Tuning a minibinder against HypC/HupF

The starting design was an 86-residue minibinder that lay with its second and third helices against a helix of the bacterial hydrogenase assembly chaperone HypC/HupF. All structures and binding changes described here were computed by a structure prediction model, not measured.

Target sequence: MCVAIPGQIIEILGEESLVKFGGIKKLINTSLVEDLNVGDYVLVHVGCAIDKLEKEEAEATLEIFYELLKN

Starting binder: SNEEEEEEMKEKTLRMAELVLEYAEKNGLLSEKVIKLVERLIEKAKKRRTWILLKQVISLIIEYIIENTGGEDEELIKMFKEFLNQ

This is the structural model for those sequences.
Amino acid sequence: MCVAIPGQIIEILGEESLVKFGGIKKLINTSLVEDLNVGDYVLVHVGCAIDKLEKEEAEATLEIFYELLKN
Amino acid sequence: SNEEEEEEMKEKTLRMAELVLEYAEKNGLLSEKVIKLVERLIEKAKKRRTWILLKQVISLIIEYIIENTGGEDEELIKMFKEFLNQ
Repeated sequence: MCVAIPGQIIEILGEESLVKFGGIKKLINTSLVEDLNVGDYVLVHVGCAIDKLEKEEAEATLEIFYELLKN
Repeated sequence: SNEEEEEEMKEKTLRMAELVLEYAEKNGLLSEKVIKLVERLIEKAKKRRTWILLKQVISLIIEYIIENTGGEDEELIKMFKEFLNQ
């Protein structure tokens, strides 16, 4: 099963950023995505942020996961 | 080329998302709330690179469907399983 959870930027450290995925924090290469700020959501693939998610997209995804997994 | 392969996968993802939603709605497998949320993601994915996120979301929904239907003997379910192997 392949499950994607949006990651939220909690600290920007140059080419890398500390990104939160639920209760887990990881260093992610964010150098390929412009205009990131703390609190932004990113889509992560193979240790790299590949796109910035709009807040609404990230929230919709998390809500879908919640609804499907609460059962 | 990589661009052609990406566009092909995007189109496949969009088509599968529509099929999965139609199946889930017809069979009462997803709430209207979830259906509407996925519809929003589909519309965004048509215009943005977020089709990769949609692919992951649709994959989760397919696994949910398989768990709730037993996952056997339907041609459409076989097609859903094939998509998961992409």

Binder residues L37, V38, L53, V57, L60 and Y64 covered a largely nonpolar patch that included target L43, A60, I64, F65 and L68. Beside it, binder K33 formed salt bridges with target E63 and E67, while binder K44 and R48 engaged the acidic pair E54 and E57 on the target.

In step 1, L30→V + R49→E ranked far worse than the start. Binder L30 had grazed target L68, and binder R49 had grazed target I50 and D51; the variant could not be placed reliably. A glutamate near D51 might be repelled, but the two mutations were not separated.

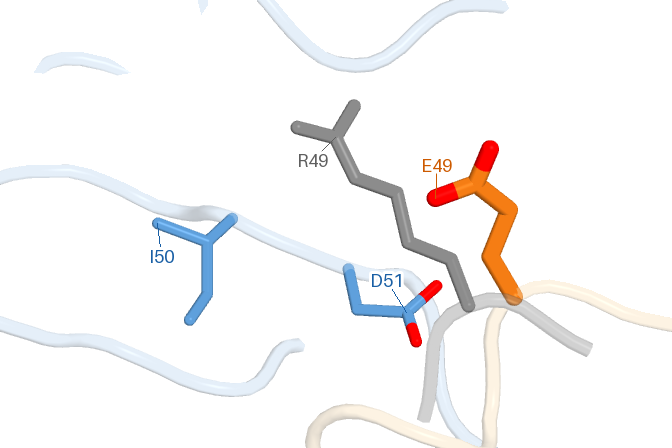
R49→E near target I50 and D51, with the old side chain in gray, the new one in orange and target residues in blue. Throughout, dashed lines are the polar contacts of just the one model drawn; the text counts only contacts that most of the models share.

Step 2 tried R49→W alone, and it was predicted to bind far worse. No dependable binding arrangement emerged. The arginine's faint contacts with target I50 and D51 did not explain so large a loss, although its positive charge may have suited this acidic neighborhood.

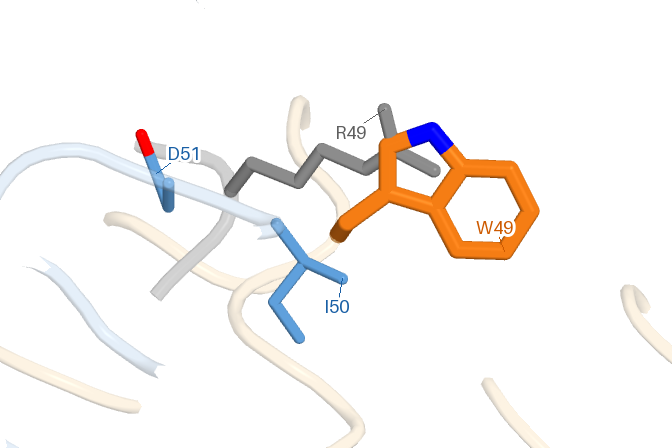
R49→W beside target I50 and D51.

With K44→R + R48→P + Q56→T in step 3, the modelled interaction got weaker. Binder K44 had paired with target E54, R48 with target E54 and E57, and Q56 had rested against target A4. The new placement was uncertain. Proline could supply neither the salt bridges of R48 nor its hydrogen bond to the backbone of target K52, making it a plausible but unproven cause.

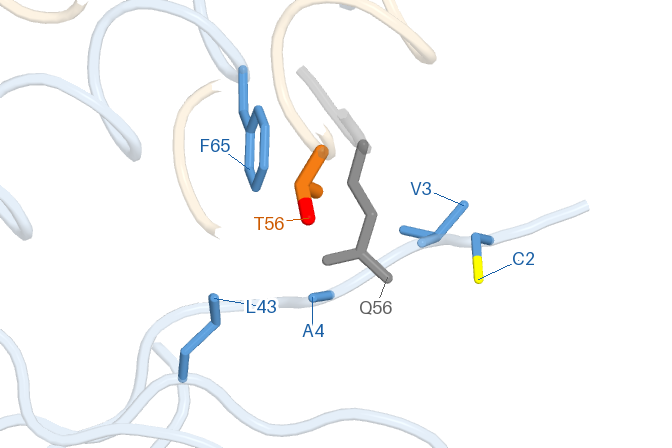
Q56→T with target A4, L43 and F65.

Step 4, V57→K + Y64→L, was predicted to be severely damaging. Binder V57 had sat against target I64 and F65, and Y64 against target L68, but the variant found no clear seat. Burying a charged lysine among nonpolar groups is costly and may have contributed.

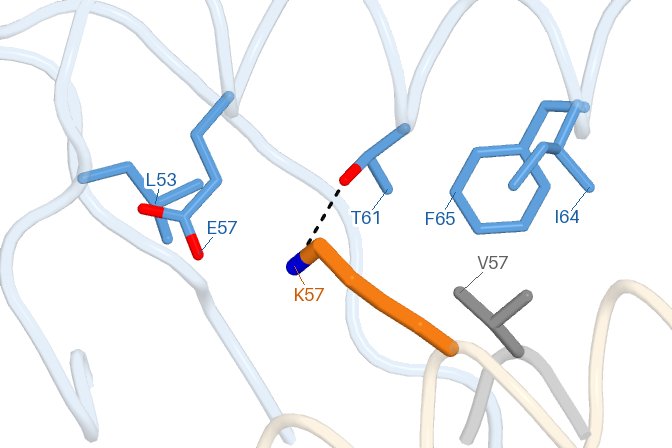
V57→K among target T61, I64 and F65.

In step 5, L60→F improved the modelled interface and gave the best design so far. The leucine had contacted target F65 and L68; phenylalanine kept both and also reached target L69. Because this mutation came alone, the gain belonged to it, probably because the broader ring covered more nonpolar surface.

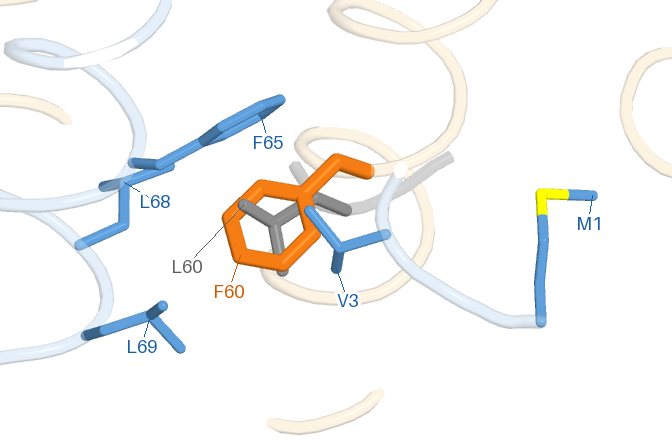
L60→F against target F65, L68 and L69.

Step 6 made the same exchange elsewhere, L53→F, and ranked far worse. Binder L53 had nestled against target L43 and L53, and with the ring present the model could not settle on a complex. This site apparently lacked the room available at binder position 60.

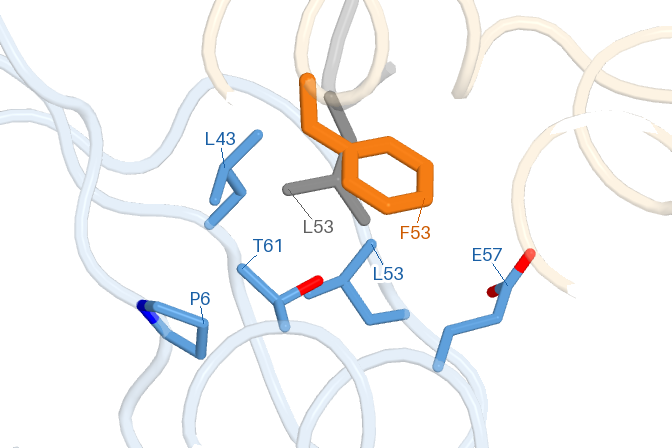
Binder L53→F near target L43, L53 and T61.

Step 7, L53→A + Q56→T, was predicted to bind better, and both mutations were kept. Binder A53 only brushed the two target leucines and T61, while T56 traded a firm contact with target A4 for light ones with A4, L43 and F65. Meanwhile binder I52 came to rest on target D51. Smaller side chains may have let the helix sit more comfortably, though neither mutation could claim the gain alone.

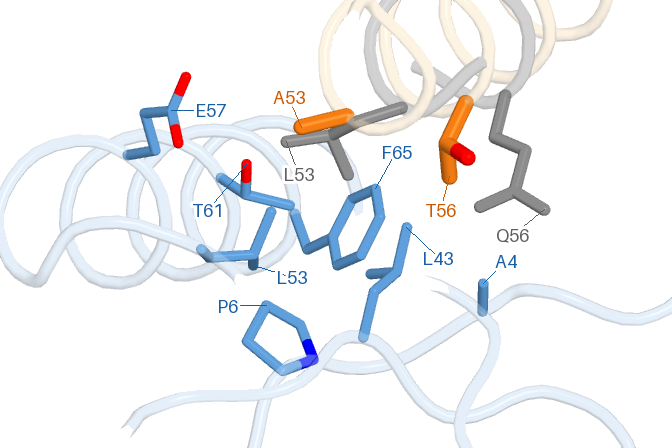
Binder L53→A + Q56→T with target A4, L43, L53, T61 and F65.

After F60→L + I61→S in step 8, the modelled interface deteriorated sharply. Binder F60 had by then been contacting target V3, F65, L68 and L69, with I61 just reaching L68. The variant had no trustworthy placement. Reversing the earlier gain probably hurt, and a polar serine may have further loosened the nonpolar face.

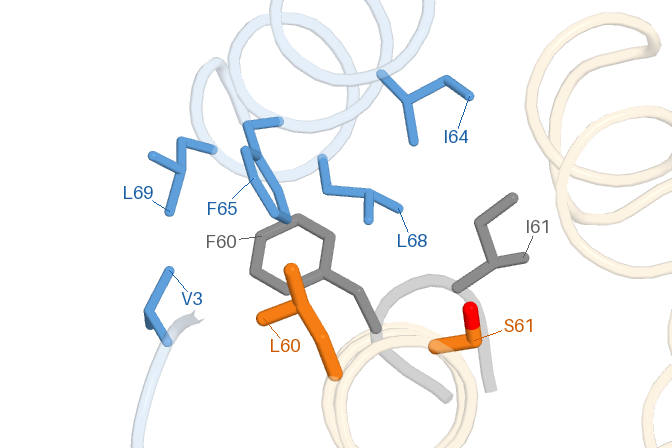
F60→L + I61→S near target V3, F65, L68 and L69.

Step 9, K44→L + T50→S, ranked better and became the best design so far. Binder K44 had formed salt bridges with target E54 and E56 and leaned on E57; leucine simply lay against E56. Binder position 50 skimmed target D51 both before and after. These contacts offered no clear reason for the gain.

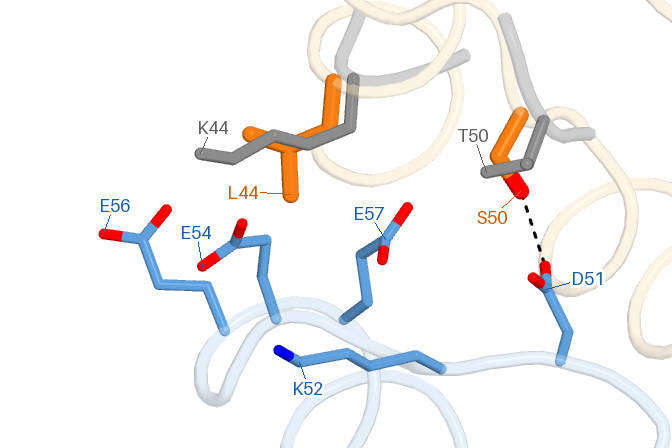
K44→L + T50→S beside target D51, E54, E56 and E57.

In step 10, A53→K + Y64→F made the modelled interaction much weaker. Binder A53 had lightly met target L53, E57 and T61, and Y64 had covered target L68; the new contacts could not be established. Lysine, like phenylalanine earlier, may have been too large for position 53, but loss of the tyrosine hydroxyl could also have mattered.

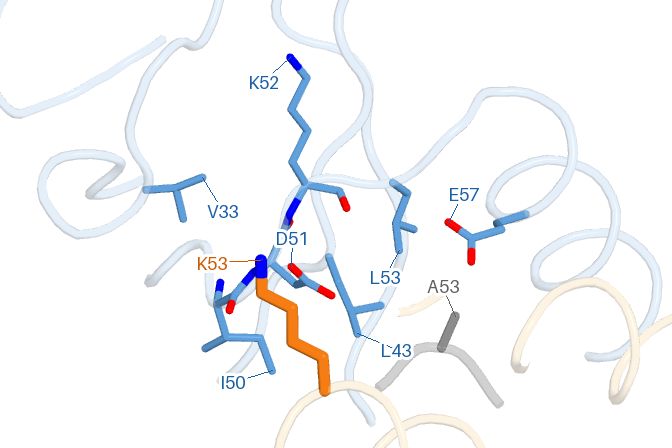
A53→K laid onto the earlier design's pose, near target L43, L53 and E57.

Step 11, R48→L, was predicted to bind far worse. The arginine had rested on target E54 and formed a salt bridge with E57, whereas leucine merely lay against E57. The binder shifted: its R40 paired with target E63 and E67 and its L41 met target I64, but its K33 lost the salt bridge to E63 and close contact with both glutamates. The charge at position 48 thus seemed to help hold the binder in register.

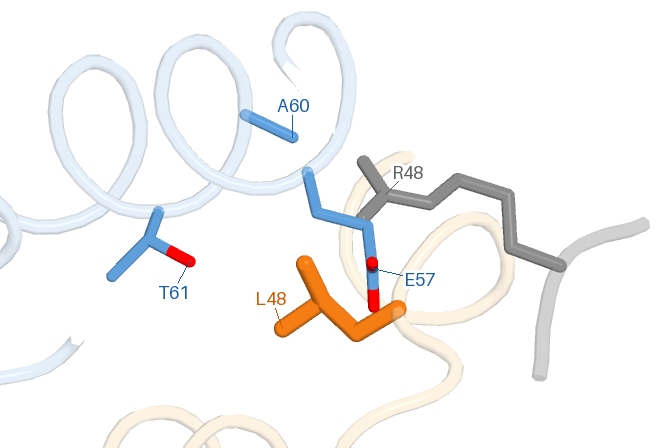
R48→L with the old binder laid onto the new pose, near target E57, A60 and T61.

L44→Y + Y64→F, in step 12, ranked far worse. Binder L44 had contacted target E56 and Y64 target L68, and the variant could not be positioned with confidence. Y64→F had now appeared in two large losses, suggesting a role for the hydroxyl, though a bulky partner mutation accompanied it each time.

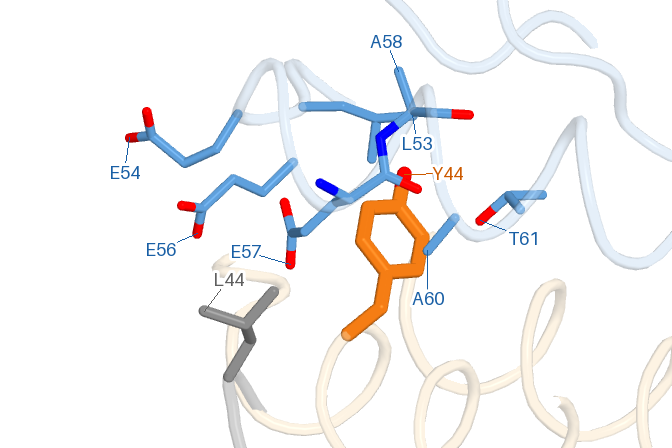
L44→Y laid onto the earlier design's pose, near target E54, E56 and E57.

Step 13, R40→F + L44→K + E67→K, was predicted to be advantageous, and all three were carried forward. Binder R40 had lacked a lasting contact, but F40 lay against target E56 and A60. The restored K44 regained its salt bridge with target E54 and its contact with E57, while binder position 67 stayed off the interface. Added packing and a better charge match to the acidic target may both have helped.

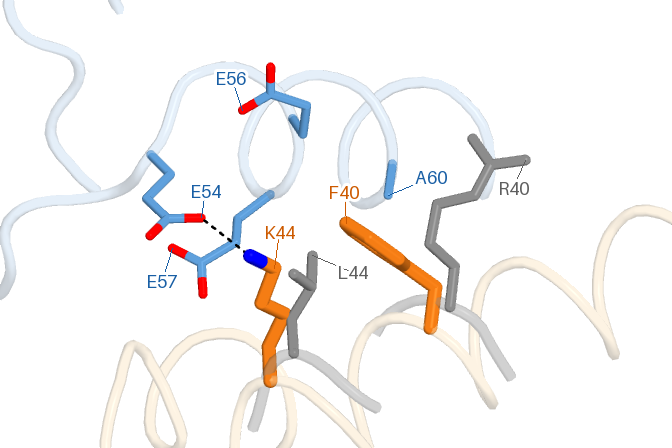
L44→K + R40→F with target E54, E56, E57 and A60.

In step 14, V20→A + E74→K greatly weakened the modelled interaction. Neither binder residue had held a steady contact with the target, so contacts did not explain why the placement became uncertain. Shrinking a valine in the first helix might have disturbed the binder's own core.

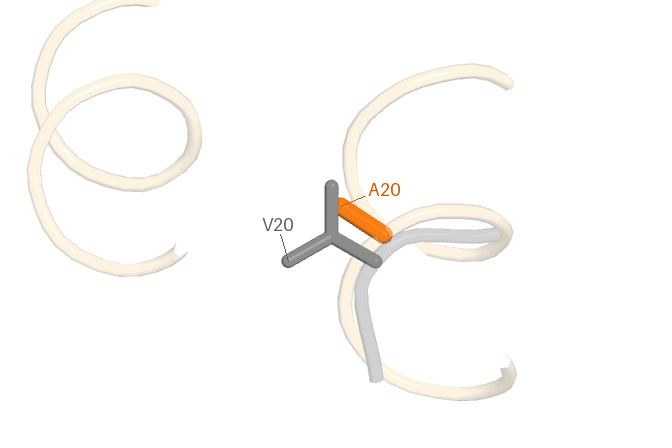
V20→A laid onto the earlier design's pose, with no target residue close enough to draw.

Step 15, V38→T + S59→Q, was predicted to be tolerated, ranking about the same, and was not kept. Binder T38 grazed target I64 as valine had, position 59 remained out of contact, and binder E63 gained a contact with target M1. Threonine's resemblance to valine in shape probably eased the exchange.

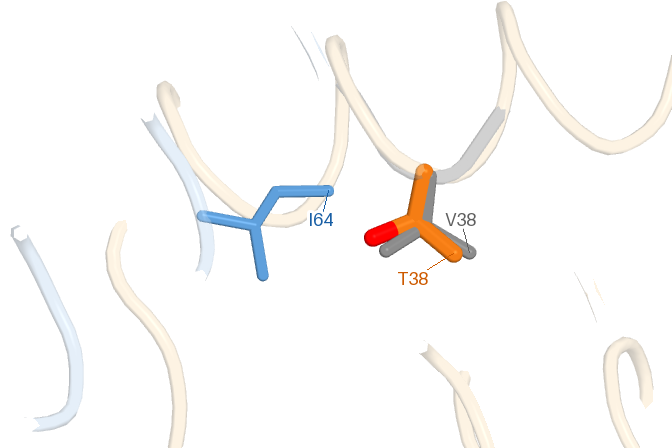
V38→T beside target I64.

With V38→Y + E63→I in step 16, the modelled interface deteriorated badly. Binder V38 and E63 had made only glancing contacts, with target I64 and M1 respectively, and no convincing complex remained. Tyrosine may have overfilled a space that accepted valine or threonine, although its effect was not isolated.

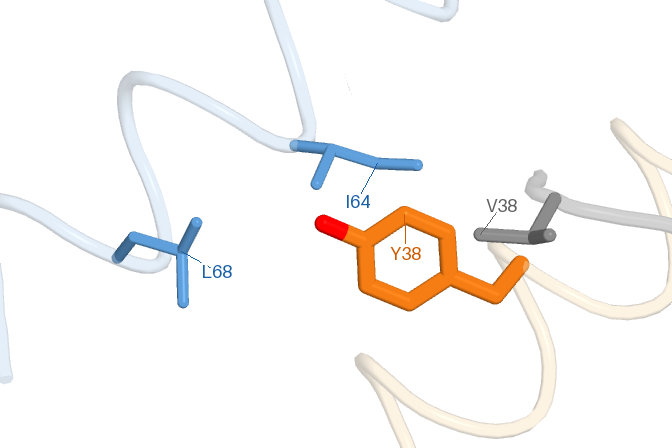
V38→Y near target I64 and L68.

Step 17, L30→A + F40→L, left predicted binding about unchanged and was not adopted. Binder position 30 lost its faint contact with target L68, and L40 met target E56 and A60 more loosely than the ring had. Binder K44 drew closer to target E54 and E56, adding a salt bridge with the latter that perhaps compensated.

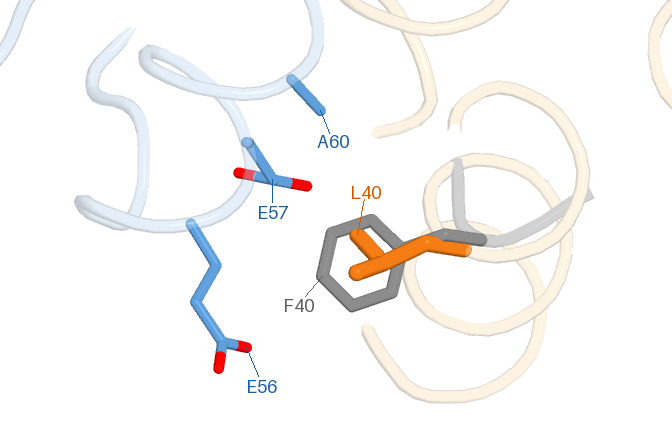
F40→L with target E56, E57 and A60.

In step 18, V38→F + I61→D was predicted to be highly damaging. Both original binder residues had brushed target I64, and I61 also L68; the variant's position was unresolved. Crowding at position 38 and a charge on the nonpolar face at 61 were both plausible causes.

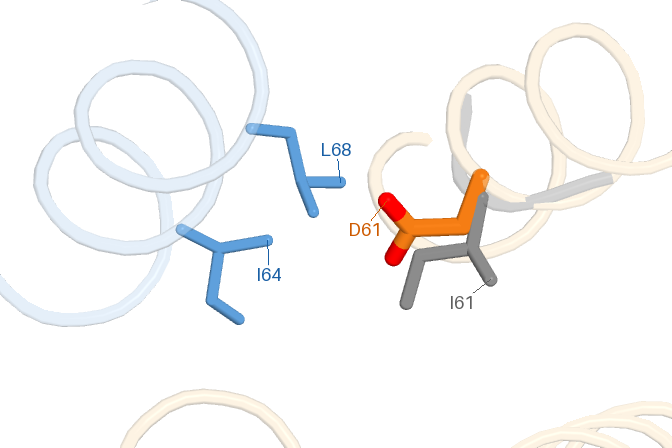
I61→D laid onto the earlier design's pose, near target I64 and L68.

Step 19, V57→T, ranked worse. Valine had pressed against target T61 and I64, while threonine kept only I64. New contacts from binder I61 to target I64 and from binder E63 to target M1 did not make up the loss. Since the shape changed little, position 57 appeared to disfavor polarity, consistent with the earlier lysine variant.

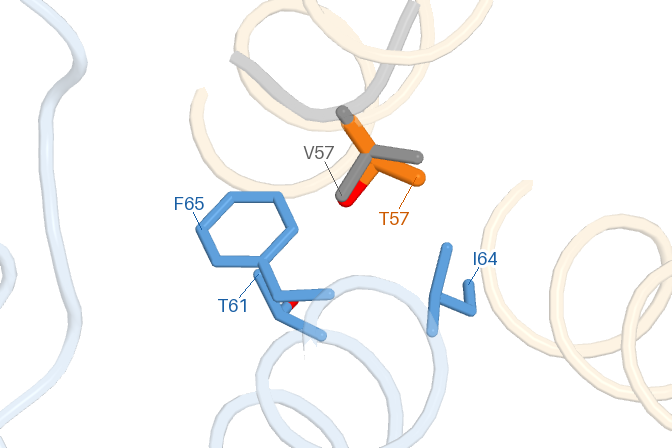
V57→T among target T61, I64 and F65.

The best design overall came from step 13. It carried R40→F + T50→S + L53→A + Q56→T + L60→F + E67→K, ranked far better than the start and had a confidently predicted interface.

Final binder: SNEEEEEEMKEKTLRMAELVLEYAEKNGLLSEKVIKLVEFLIEKAKKRRSWIALKTVISFIIEYIIKNTGGEDEELIKMFKEFLNQ

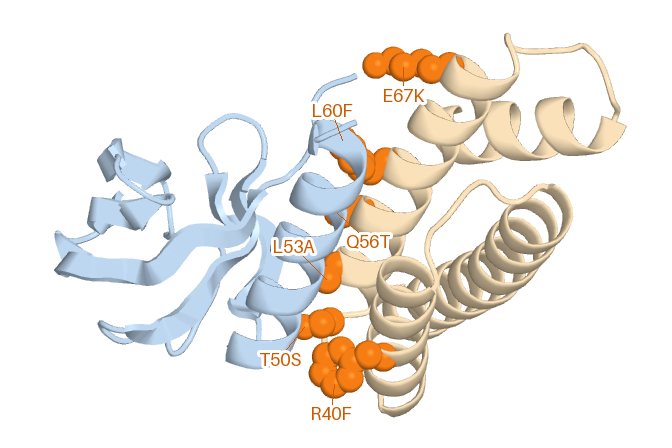
The final complex, with the target in pale blue, the binder in pale orange and side chains that differ from the start as orange spheres.

The predictions favored a nonpolar binder face along the target helix. Binder V34, L37, L41 and V57 together covered target A60, T61, I64 and nearby residues, and Y64 rested on target L68. The clearest single gain was an aromatic ring at binder position 60, spanning target F65, L68 and L69. Small residues at binder positions 53 and 56 were favored as a pair, with T56 on target A4 and neighboring I52 on target D51. Binder F40 added contact with target E56 and A60, though a variant with leucine there ranked similarly.

Around this face, the predictions favored positive charge toward the target's glutamates: binder K33 for E63 and E67, K44 for E54, and arginines retained at loop positions 48 and 49. Position 44 also accepted leucine, and binder S50 supplied a hydrogen bond to target E57. Single mutations argued against a large ring at binder position 53, polarity at 57 and hydrophobic replacement of either loop arginine. Combined mutations argued, less certainly, against aromatic bulk at 38, polar residues at 61 and replacement of Y64.